Editing a minibinder against a clostridial phosphoesterase

The starting design is an 82-residue minibinder that rests one helix and one strand against a phosphoesterase from Clostridia. Every structure and outcome described here is computed, with no affinity measurements behind it.

The target, possibly one domain of the full protein: MKLCILSDSHGNEHLVETILMHEQPDMALFLGDGIRDILYTAERLGIPYFALAGNCDIMASAPHERLLILDQKRILMTHGHAYRVKDGLSRLKEYAVQQRADIVLYGHTHLAYAEWYDGCLYLCPGSADRRGSSYALLTLQDGAVRYDFHTME

The starting binder: MSKKKKKYALQEYEVTDDGEEKLVKEIPVEDAVSAFNRLINEEDPKGEGISSMTTDKKKKELYKLKIPTPKGTTVFKIIKLN

A model of the two together, with the target as the first chain:
Amino acid sequence: MKLCILSDSHGNEHLVETILMHEQPDMALFLGDGIRDILYTAERLGIPYFALAGNCDIMASAPHERLLILDQKRILMTHGHAYRVKDGLSRLKEYAVQQRADIVLYGHTHLAYAEWYDGCLYLCPGSADRRGSSYALLTLQDGAVRYDFHTME
Amino acid sequence: MSKKKKKYALQEYEVTDDGEEKLVKEIPVEDAVSAFNRLINEEDPKGEGISSMTTDKKKKELYKLKIPTPKGTTVFKIIKLN
Repeated sequence: MKLCILSDSHGNEHLVETILMHEQPDMALFLGDGIRDILYTAERLGIPYFALAGNCDIMASAPHERLLILDQKRILMTHGHAYRVKDGLSRLKEYAVQQRADIVLYGHTHLAYAEWYDGCLYLCPGSADRRGSSYALLTLQDGAVRYDFHTME
Repeated sequence: MSKKKKKYALQEYEVTDDGEEKLVKEIPVEDAVSAFNRLINEEDPKGEGISSMTTDKKKKELYKLKIPTPKGTTVFKIIKLN
């Protein structure tokens, strides 16, 4: 399963569409702050998606986090502002352990980053809000988890 | 134009107190992805459910949403009809 992880597009719907057209993922996961940039784009492209509301998504009715089971992996996706992820990951890590997450996807920091902590992958795709901004691909295959960071120019 | 056979269905189940899944509704759908995207946004807008998906092409169940309620659990499935 190929997942495209996007966040913090802040009104750059065209970039979100370009990324999704290029990558043709099995699913798109949007972590907030620009939720309107994916709402119709993924549907037009025939791509299943989950979208979160971030702290800047004022009128959105979407949740700030979701728990998924994709190809037997427990994935916690969150915008991250509730856990103050700009100040470190300790609060998010406590919650993820409680949820028995295999993978934690977060946004909000605008910084592409990944680490393994106690067997769990923590990943932020960066922001998709300008040329050269980052996104991530997450591949789930035969119980293995692989990630790559990309930019779109 | 002749009507084409639908390839997918959206199913709704209620989970009884003894844990059995009871089919309540089934709606044929033309597009599994469109049905999936609509289902998530309409039935679990607060993210309280657990969503499952697999790319195993041998399975009939493409997608499942399991939502807890005060009186039990509702399960939605998108399946292949062959």

The binder's third strand pairs with a target strand and the loop after it, through backbone hydrogen bonds from S51 and M53 to target I69 and D71. Along this seam, binder I50 lies against target L67 and I69, while binder T54 and T55 hydrogen-bond to target D71. The binder's first helix lays V33, F36 and I40 across a mostly nonpolar patch around target P48 and F50. Just past the helix, binder D44 forms a salt bridge with target R66.

Is the N37E+I50F+S52N variant a weaker or stronger partner for the target than the starting design? Prediction: weaker, it appears.

Binder N37 hydrogen-bonds from the helix to the backbone of target Y49, while I50 and, more lightly, S52 touch the target strand. The variant cannot be placed with confidence, so its contacts are unknown. Glutamate lacks asparagine's hydrogen-bond donor, and phenylalanine may be too bulky for the seam, but no single edit can be blamed.

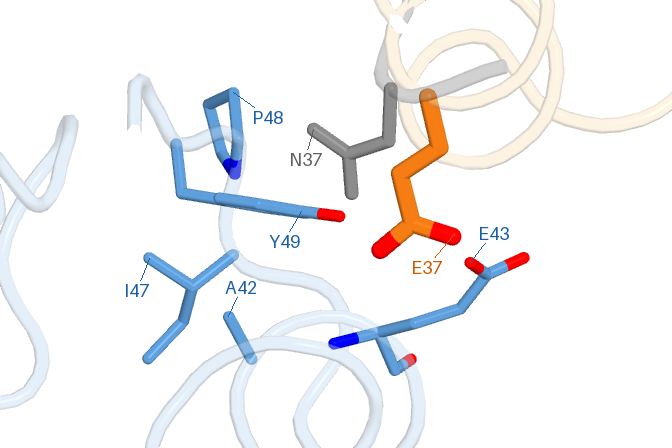
N37E laid onto the earlier design's pose, with the old side chain gray, the new one orange, and target A42, E43, I47, P48 and Y49 blue. In every panel, a dashed line is a polar contact in that particular model; the discussion ignores those that don't recur across predictions.

How does Y63R stack up against the best design so far on binding? Prediction: behind it.

Y63, on the binder's fourth strand, only grazes target F50, yet with arginine there no reliable pose emerges. A positive charge may be unwelcome beside that nonpolar patch.

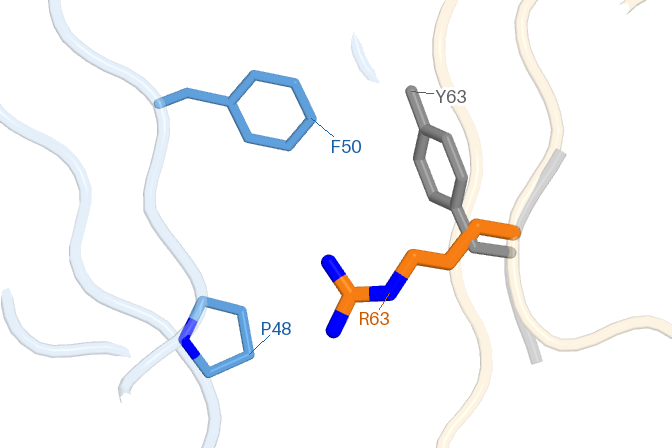
Y63R beside target P48 and F50.

True or false: P45E would outperform the best design so far in binding the target? Prediction: false, the two would roughly tie.

This loop proline brushes target S61, A62, P63 and R66, whereas glutamate brushes only S61. The pose shifts, adding a salt bridge from binder K57 to target D26 and packing from binder M53 onto target F50 and L70. Meanwhile, binder D44 loses its backbone hydrogen bond to target R66, and binder I50 and S51 lose some packing. The gains and losses may cancel.

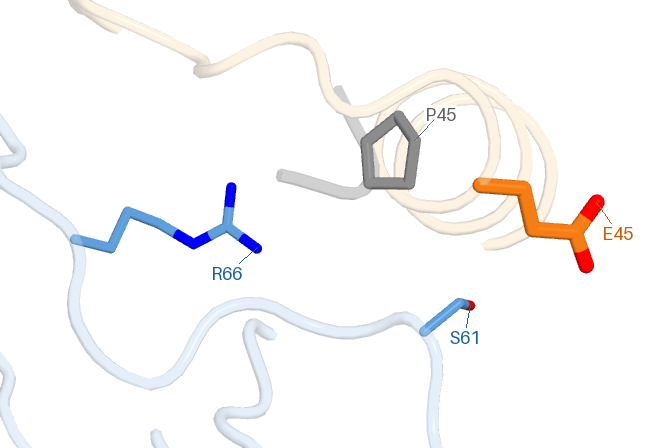
P45E with target S61 and R66.

What is the expected affinity change for S34K? Prediction: none to speak of.

On the binder's helix, serine hydrogen-bonds to target E43. Lysine offers a complementary charge but hardly touches that glutamate, and elsewhere binder M53 gains contact with target D26. The serine's bond seems dispensable.

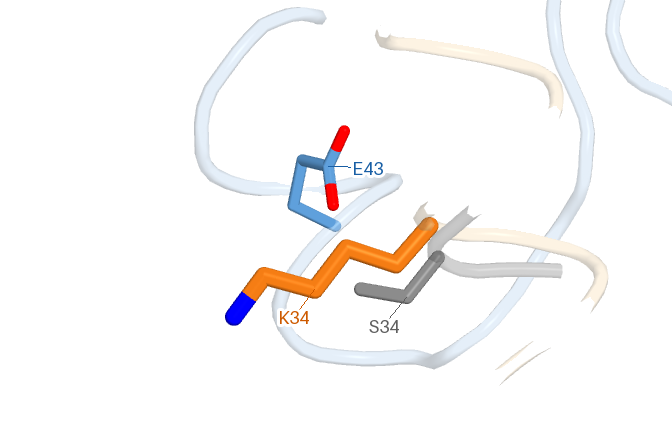
S34K beside target E43.

Would you expect S51I+M53R+T54E to help this binder engage the target? Prediction: no, engagement seems unaffected.

All three edits lie on the pairing strand. Isoleucine adds packing against target R66 and L68, along with a backbone bond to target L67. Arginine preserves the backbone pairing and the contact with target M27, but gives up methionine's packing against target M1 and P48. Glutamate loses threonine's hydrogen bond to target D71 and puts like charges close together. The tie could conceal opposing effects.

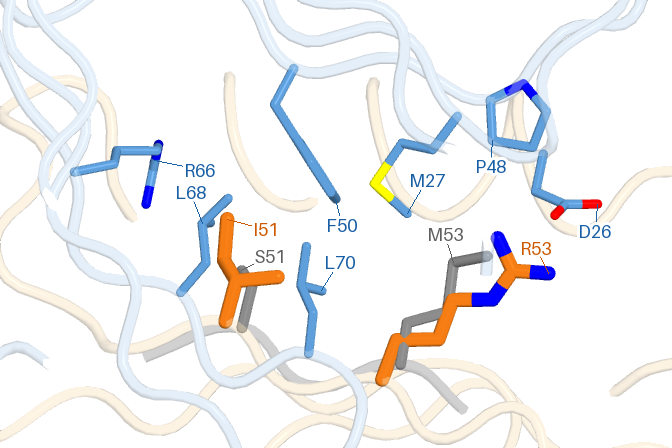
M53R and S51I among target D26, M27, P48, F50, R66, L68 and L70.

Is binding to the target worse or better with V33Q+N41L+S51N? Prediction: worse.

Binder V33 nestles against target G46, I47 and P48, binder N41 skims target Y49, and binder S51 sits against target F50. The variant has no dependable pose. Larger polar side chains at 33 and 51 may suit these nonpolar neighbours poorly. The starting design remains the best so far.

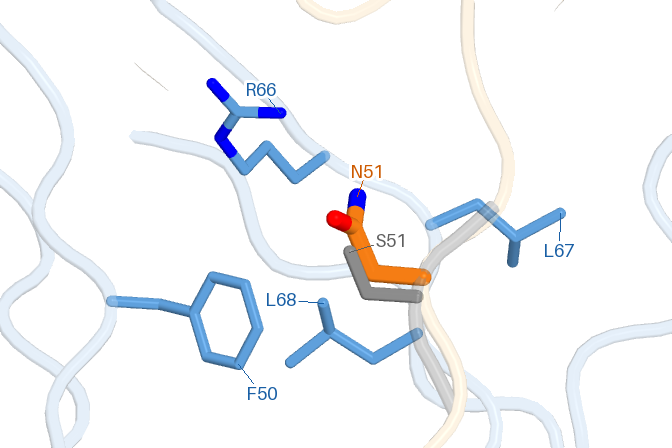
S51N near target F50, R66, L67 and L68.

Is S51A+M53A a weaker or stronger partner for the target? Prediction: much stronger, it appears.

Alanine at 51 keeps serine's contact with target F50, while alanine at 53 gives up methionine's packing against target M1, M27 and P48. Both keep their backbone hydrogen bonds. Lost packing hardly explains a gain, but small side chains may let the strands settle together more comfortably, and removing a hydroxyl beside an aromatic ring may lower the cost of shedding water. Neither edit can take the credit alone. Both carry forward in the new best design so far.

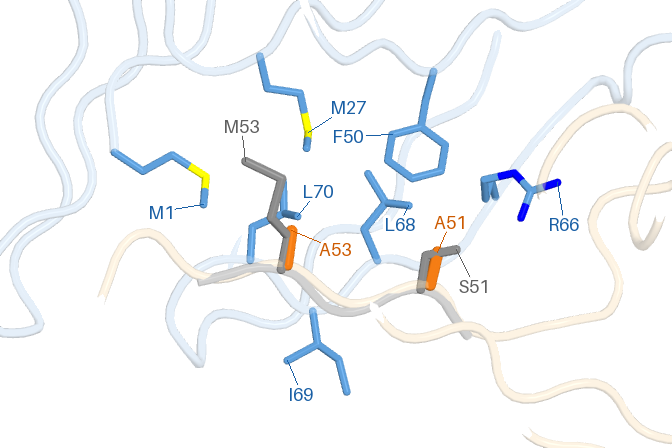
S51A and M53A among target M1, M27, F50, R66, L68, I69 and L70.

How does S34A+K46Y+T54N stack up against this new best design on binding? Prediction: behind it.

Binder position 34 loses its faint contact with target E43, and binder N37 loses the hydrogen bond it now makes to that same residue. In the loop, tyrosine brushes target P63 just as lysine does. On the strand, asparagine trades threonine's hydrogen bond to target D71 for glancing contacts with target M1 and D71, a plausible cost.

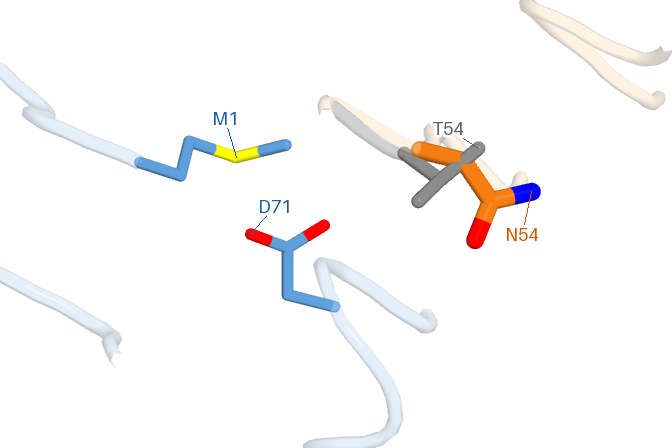
T54N with target M1 and D71.

True or false: N37W+A53G would bind better than the best design so far? Prediction: false, it would underperform by a wide margin.

Binder N37 hydrogen-bonds to target E43 and the backbone of target Y49, and binder A53 takes part in the strand pairing. The variant finds no convincing placement. Tryptophan may be too large for asparagine's spot, and flexible glycine may loosen the strand.

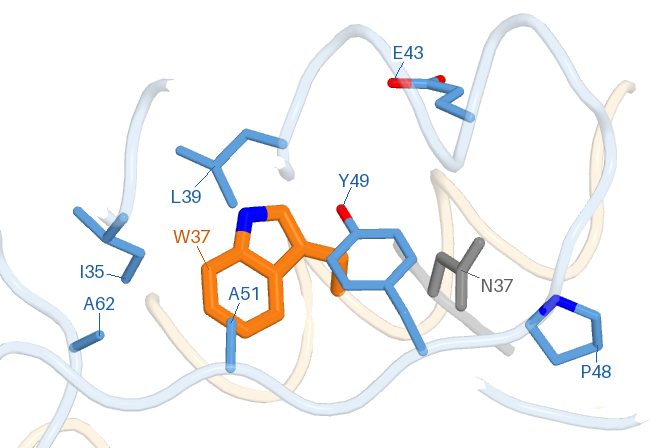
N37W among target I35, L39, E43, P48, Y49, A51 and A62.

What is the expected affinity change for S34F+D44E? Prediction: a decrease.

Glutamate retains both of aspartate's links to target R66, the salt bridge and the backbone hydrogen bond. Phenylalanine finds no lasting contact where serine grazes target E43, and binder N37 loses its bond to that residue. An exposed ring or a more flexible acid could carry a cost, but the contacts do not settle the cause.

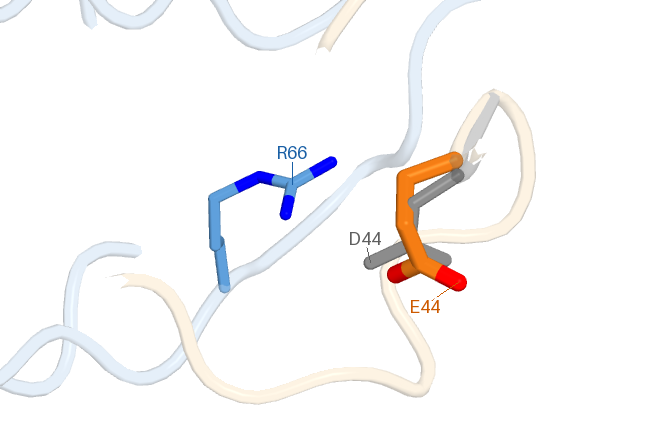
D44E beside target R66.

Would you expect R38K to help the binder engage the target? Prediction: no, engagement looks about the same.

Neither side chain makes steady contact with the target from this helix position, and the positive charge is conserved. The edit is not kept.

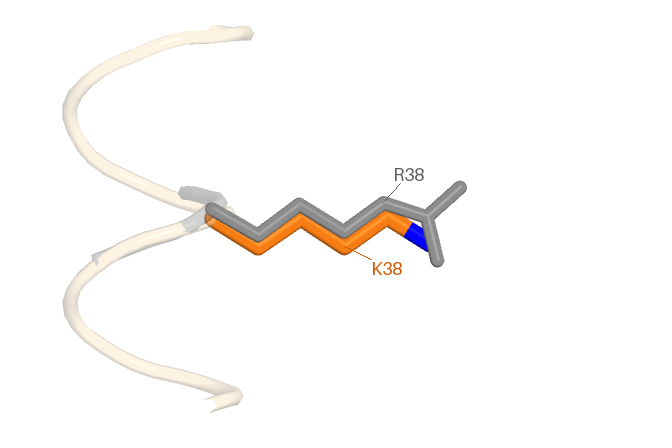
R38K, with no target residue near enough to draw.

Is binding worse or better with D44S+L65A? Prediction: neither, it is about unchanged.

Serine replaces the salt bridge to target R66 with a hydrogen bond, and the backbone bond survives. On the binder's fourth strand, alanine drops leucine's slight contact with the same arginine. Binder N37 also loses its bond to the backbone of target Y49. A negative charge at binder position 44 seems optional here, and the best design so far stands.

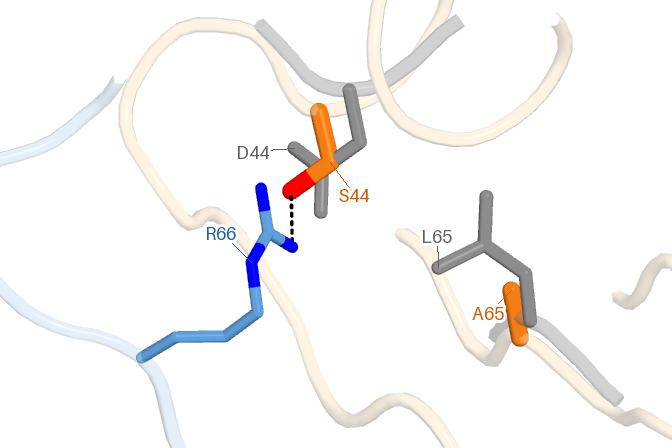
D44S and L65A with target R66.

Is K46N+S52D+A53R a weaker or stronger partner for the target? Prediction: far weaker, it appears.

Before the edits, binder K46 and S52 lightly touch target P63 and I69 respectively, and binder A53 pairs through its backbone. Afterward, the pose is too uncertain to read. Arginine at 53 is tolerated in S51I+M53R+T54E, so its bulk alone is an incomplete explanation. It may undo an advantage of alanine, while aspartate, a poor strand former, may unsettle the pairing.

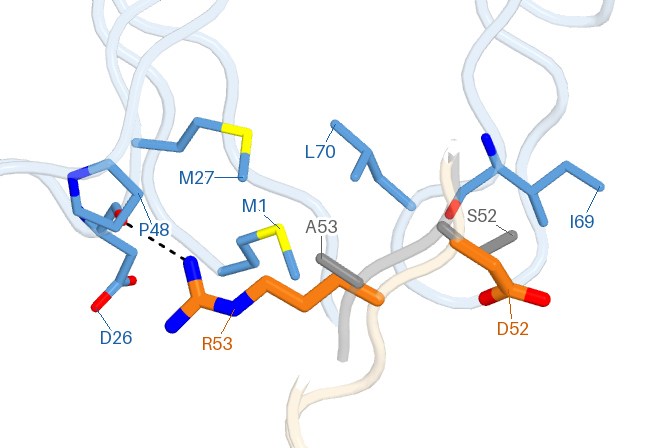
A53R and S52D among target M1, D26, M27, P48, I69 and L70.

How does K6F+L62I+K80R compare with the best design so far on binding? Prediction: it falls behind.

These positions lie in a binder loop and the fourth and fifth strands. None holds a contact with the target before or after, so the interface offers no explanation.

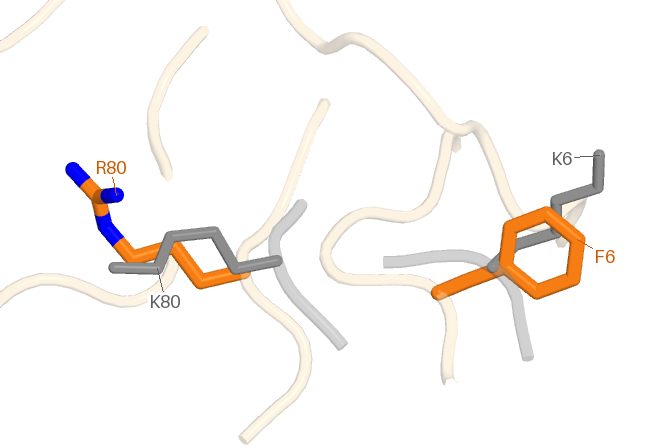
K6F and K80R, with no target residue close enough to show.

True or false: N41K would outperform the best design so far in binding the target? Prediction: true, it would.

Asparagine at this helix position now hydrogen-bonds to target Y49. Lysine makes no steady contact in this variant, and binder N37 loses its bond to target E43, so the contacts do not explain the gain. One possibility is a longer-range attraction between lysine and the acidic target E43. N41K carries forward.

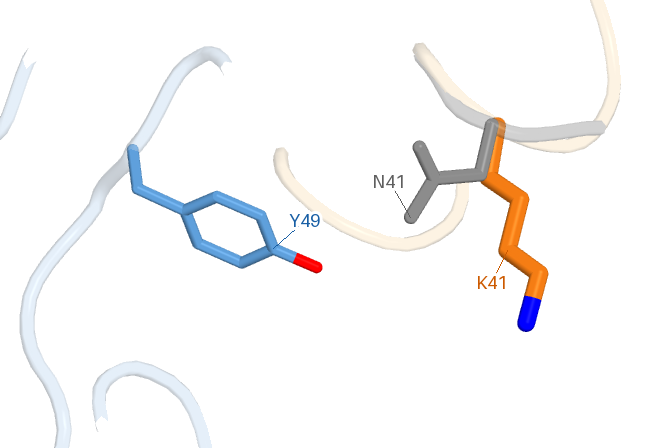
N41K beside target Y49.

What is the expected affinity change for K5G+S34A+R38K? Prediction: an increase.

Position 5 is in a binder loop and the other two are on the helix, all without steady target contact before or after. Binder A51 loses a backbone bond to target L67, and binder T55 loses packing against target D26, neither of which accounts for an improvement. Alanine might stabilize the helix, but its effect is not isolated. All three edits join the best design so far.

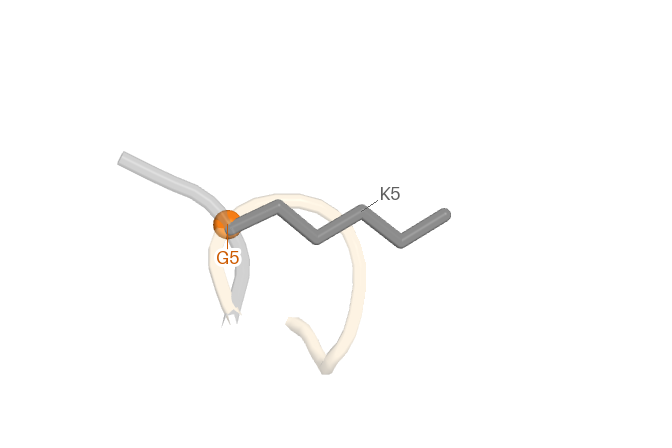
K5G, with no target residue within drawing range.

Would you expect T54N alone to help the binder engage the target? Prediction: no, it should hinder engagement.

Threonine's hydrogen bond to target D71 disappears, leaving asparagine in light contact with target M1 and D71. Threonine also favors strand geometry more than asparagine does. Since S51I+M53R+T54E loses the same bond and still ties, backbone preference or neighbouring residues may matter too.

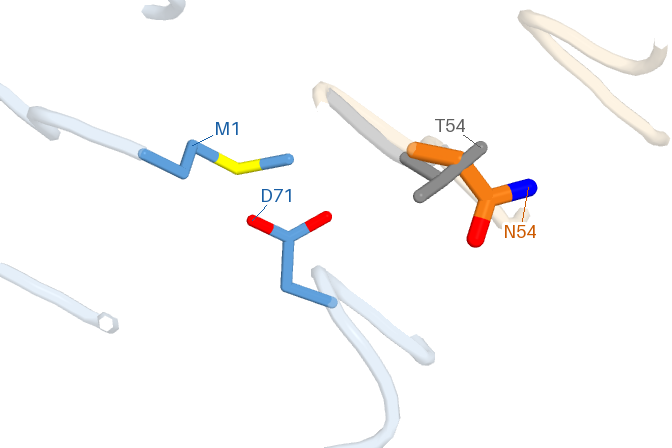
T54N near target M1 and D71.

Is binding worse or better with K46Y+T54N+Y63F? Prediction: worse.

The loop tyrosine adds only a faint touch on target S61 to the existing one on target P63. On the fourth strand, phenylalanine settles against target P48, which tyrosine merely grazes. Position 54 again loses its bond to target D71, and T54N is the likeliest cause, given its result alone.

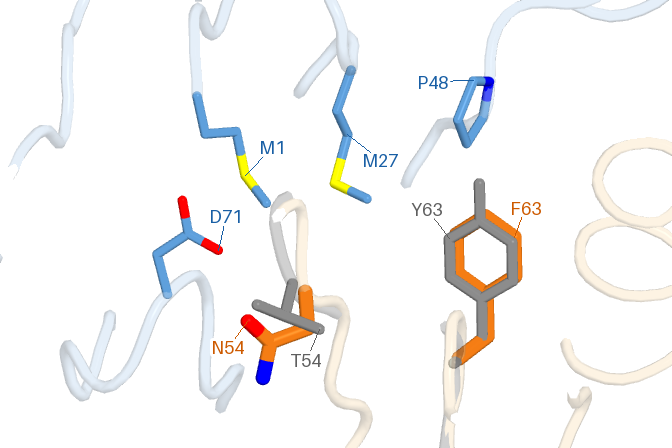
T54N and Y63F with target M1, M27, P48 and D71.

Is T54N+Y63F a weaker or stronger partner for the target than the best design so far? Prediction: weaker, it appears.

The same trade recurs, with packing gained against target P48 and the hydrogen bond to target D71 lost. The decline therefore does not require K46Y, and the added packing does not appear to make up for T54N.

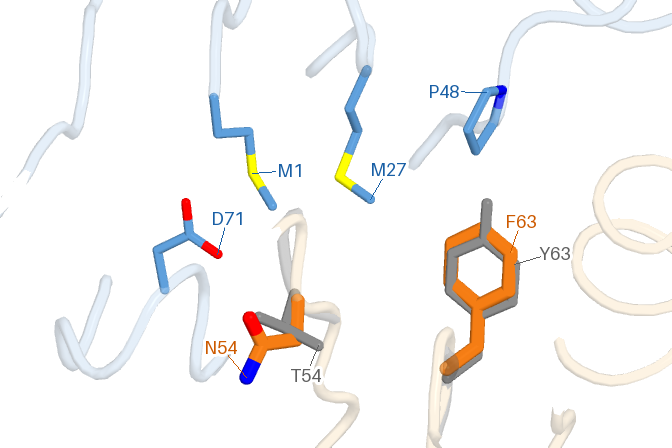
T54N and Y63F beside target M1, M27, P48 and D71.

The best design overall is K5G+S34A+R38K+N41K+S51A+M53A. It is predicted to bind far better than the start, and its interface is modelled with confidence. In this final model, binder K41 forms a salt bridge with target E43, a contact not seen when N41K first enters.

The final binder: MSKKGKKYALQEYEVTDDGEEKLVKEIPVEDAVAAFNKLIKEEDPKGEGIASATTDKKKKELYKLKIPTPKGTTVFKIIKLN

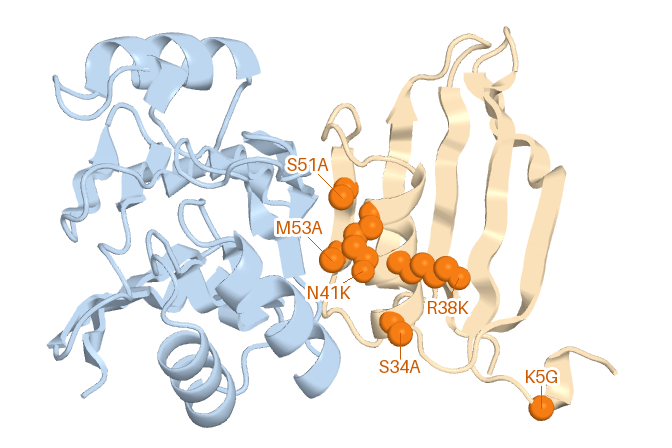
The whole final complex, with the target pale blue, the binder pale orange, and side chains that differ from the start as orange spheres.

So what does this target want? The predictions favor a binder strand whose backbone pairs with target I69 and D71. The one large gain comes from alanines at binder positions 51 and 53 together, even though side-chain packing is lost. Around them, the favored design keeps isoleucine at 50 against target L67 and I69, serine at 52, and threonines at 54 and 55 to hydrogen-bond with target D71.

On the binder's helix, the predictions favor nonpolar V33, F36 and I40 over target I47, P48 and F50, a compact hydrogen-bonding asparagine at 37 for the target backbone, and lysine at 41 near target E43. Binder position 44 holds target R66 with aspartate, though serine appears workable.

The predictions argue most directly against Y63R and T54N, each unfavorable alone. They also suggest caution with bulk or charge at binder position 37, larger polar residues at 33, 51 and 52, an aromatic at 50, and glycine or arginine in place of A53, although those edits appear only in combinations.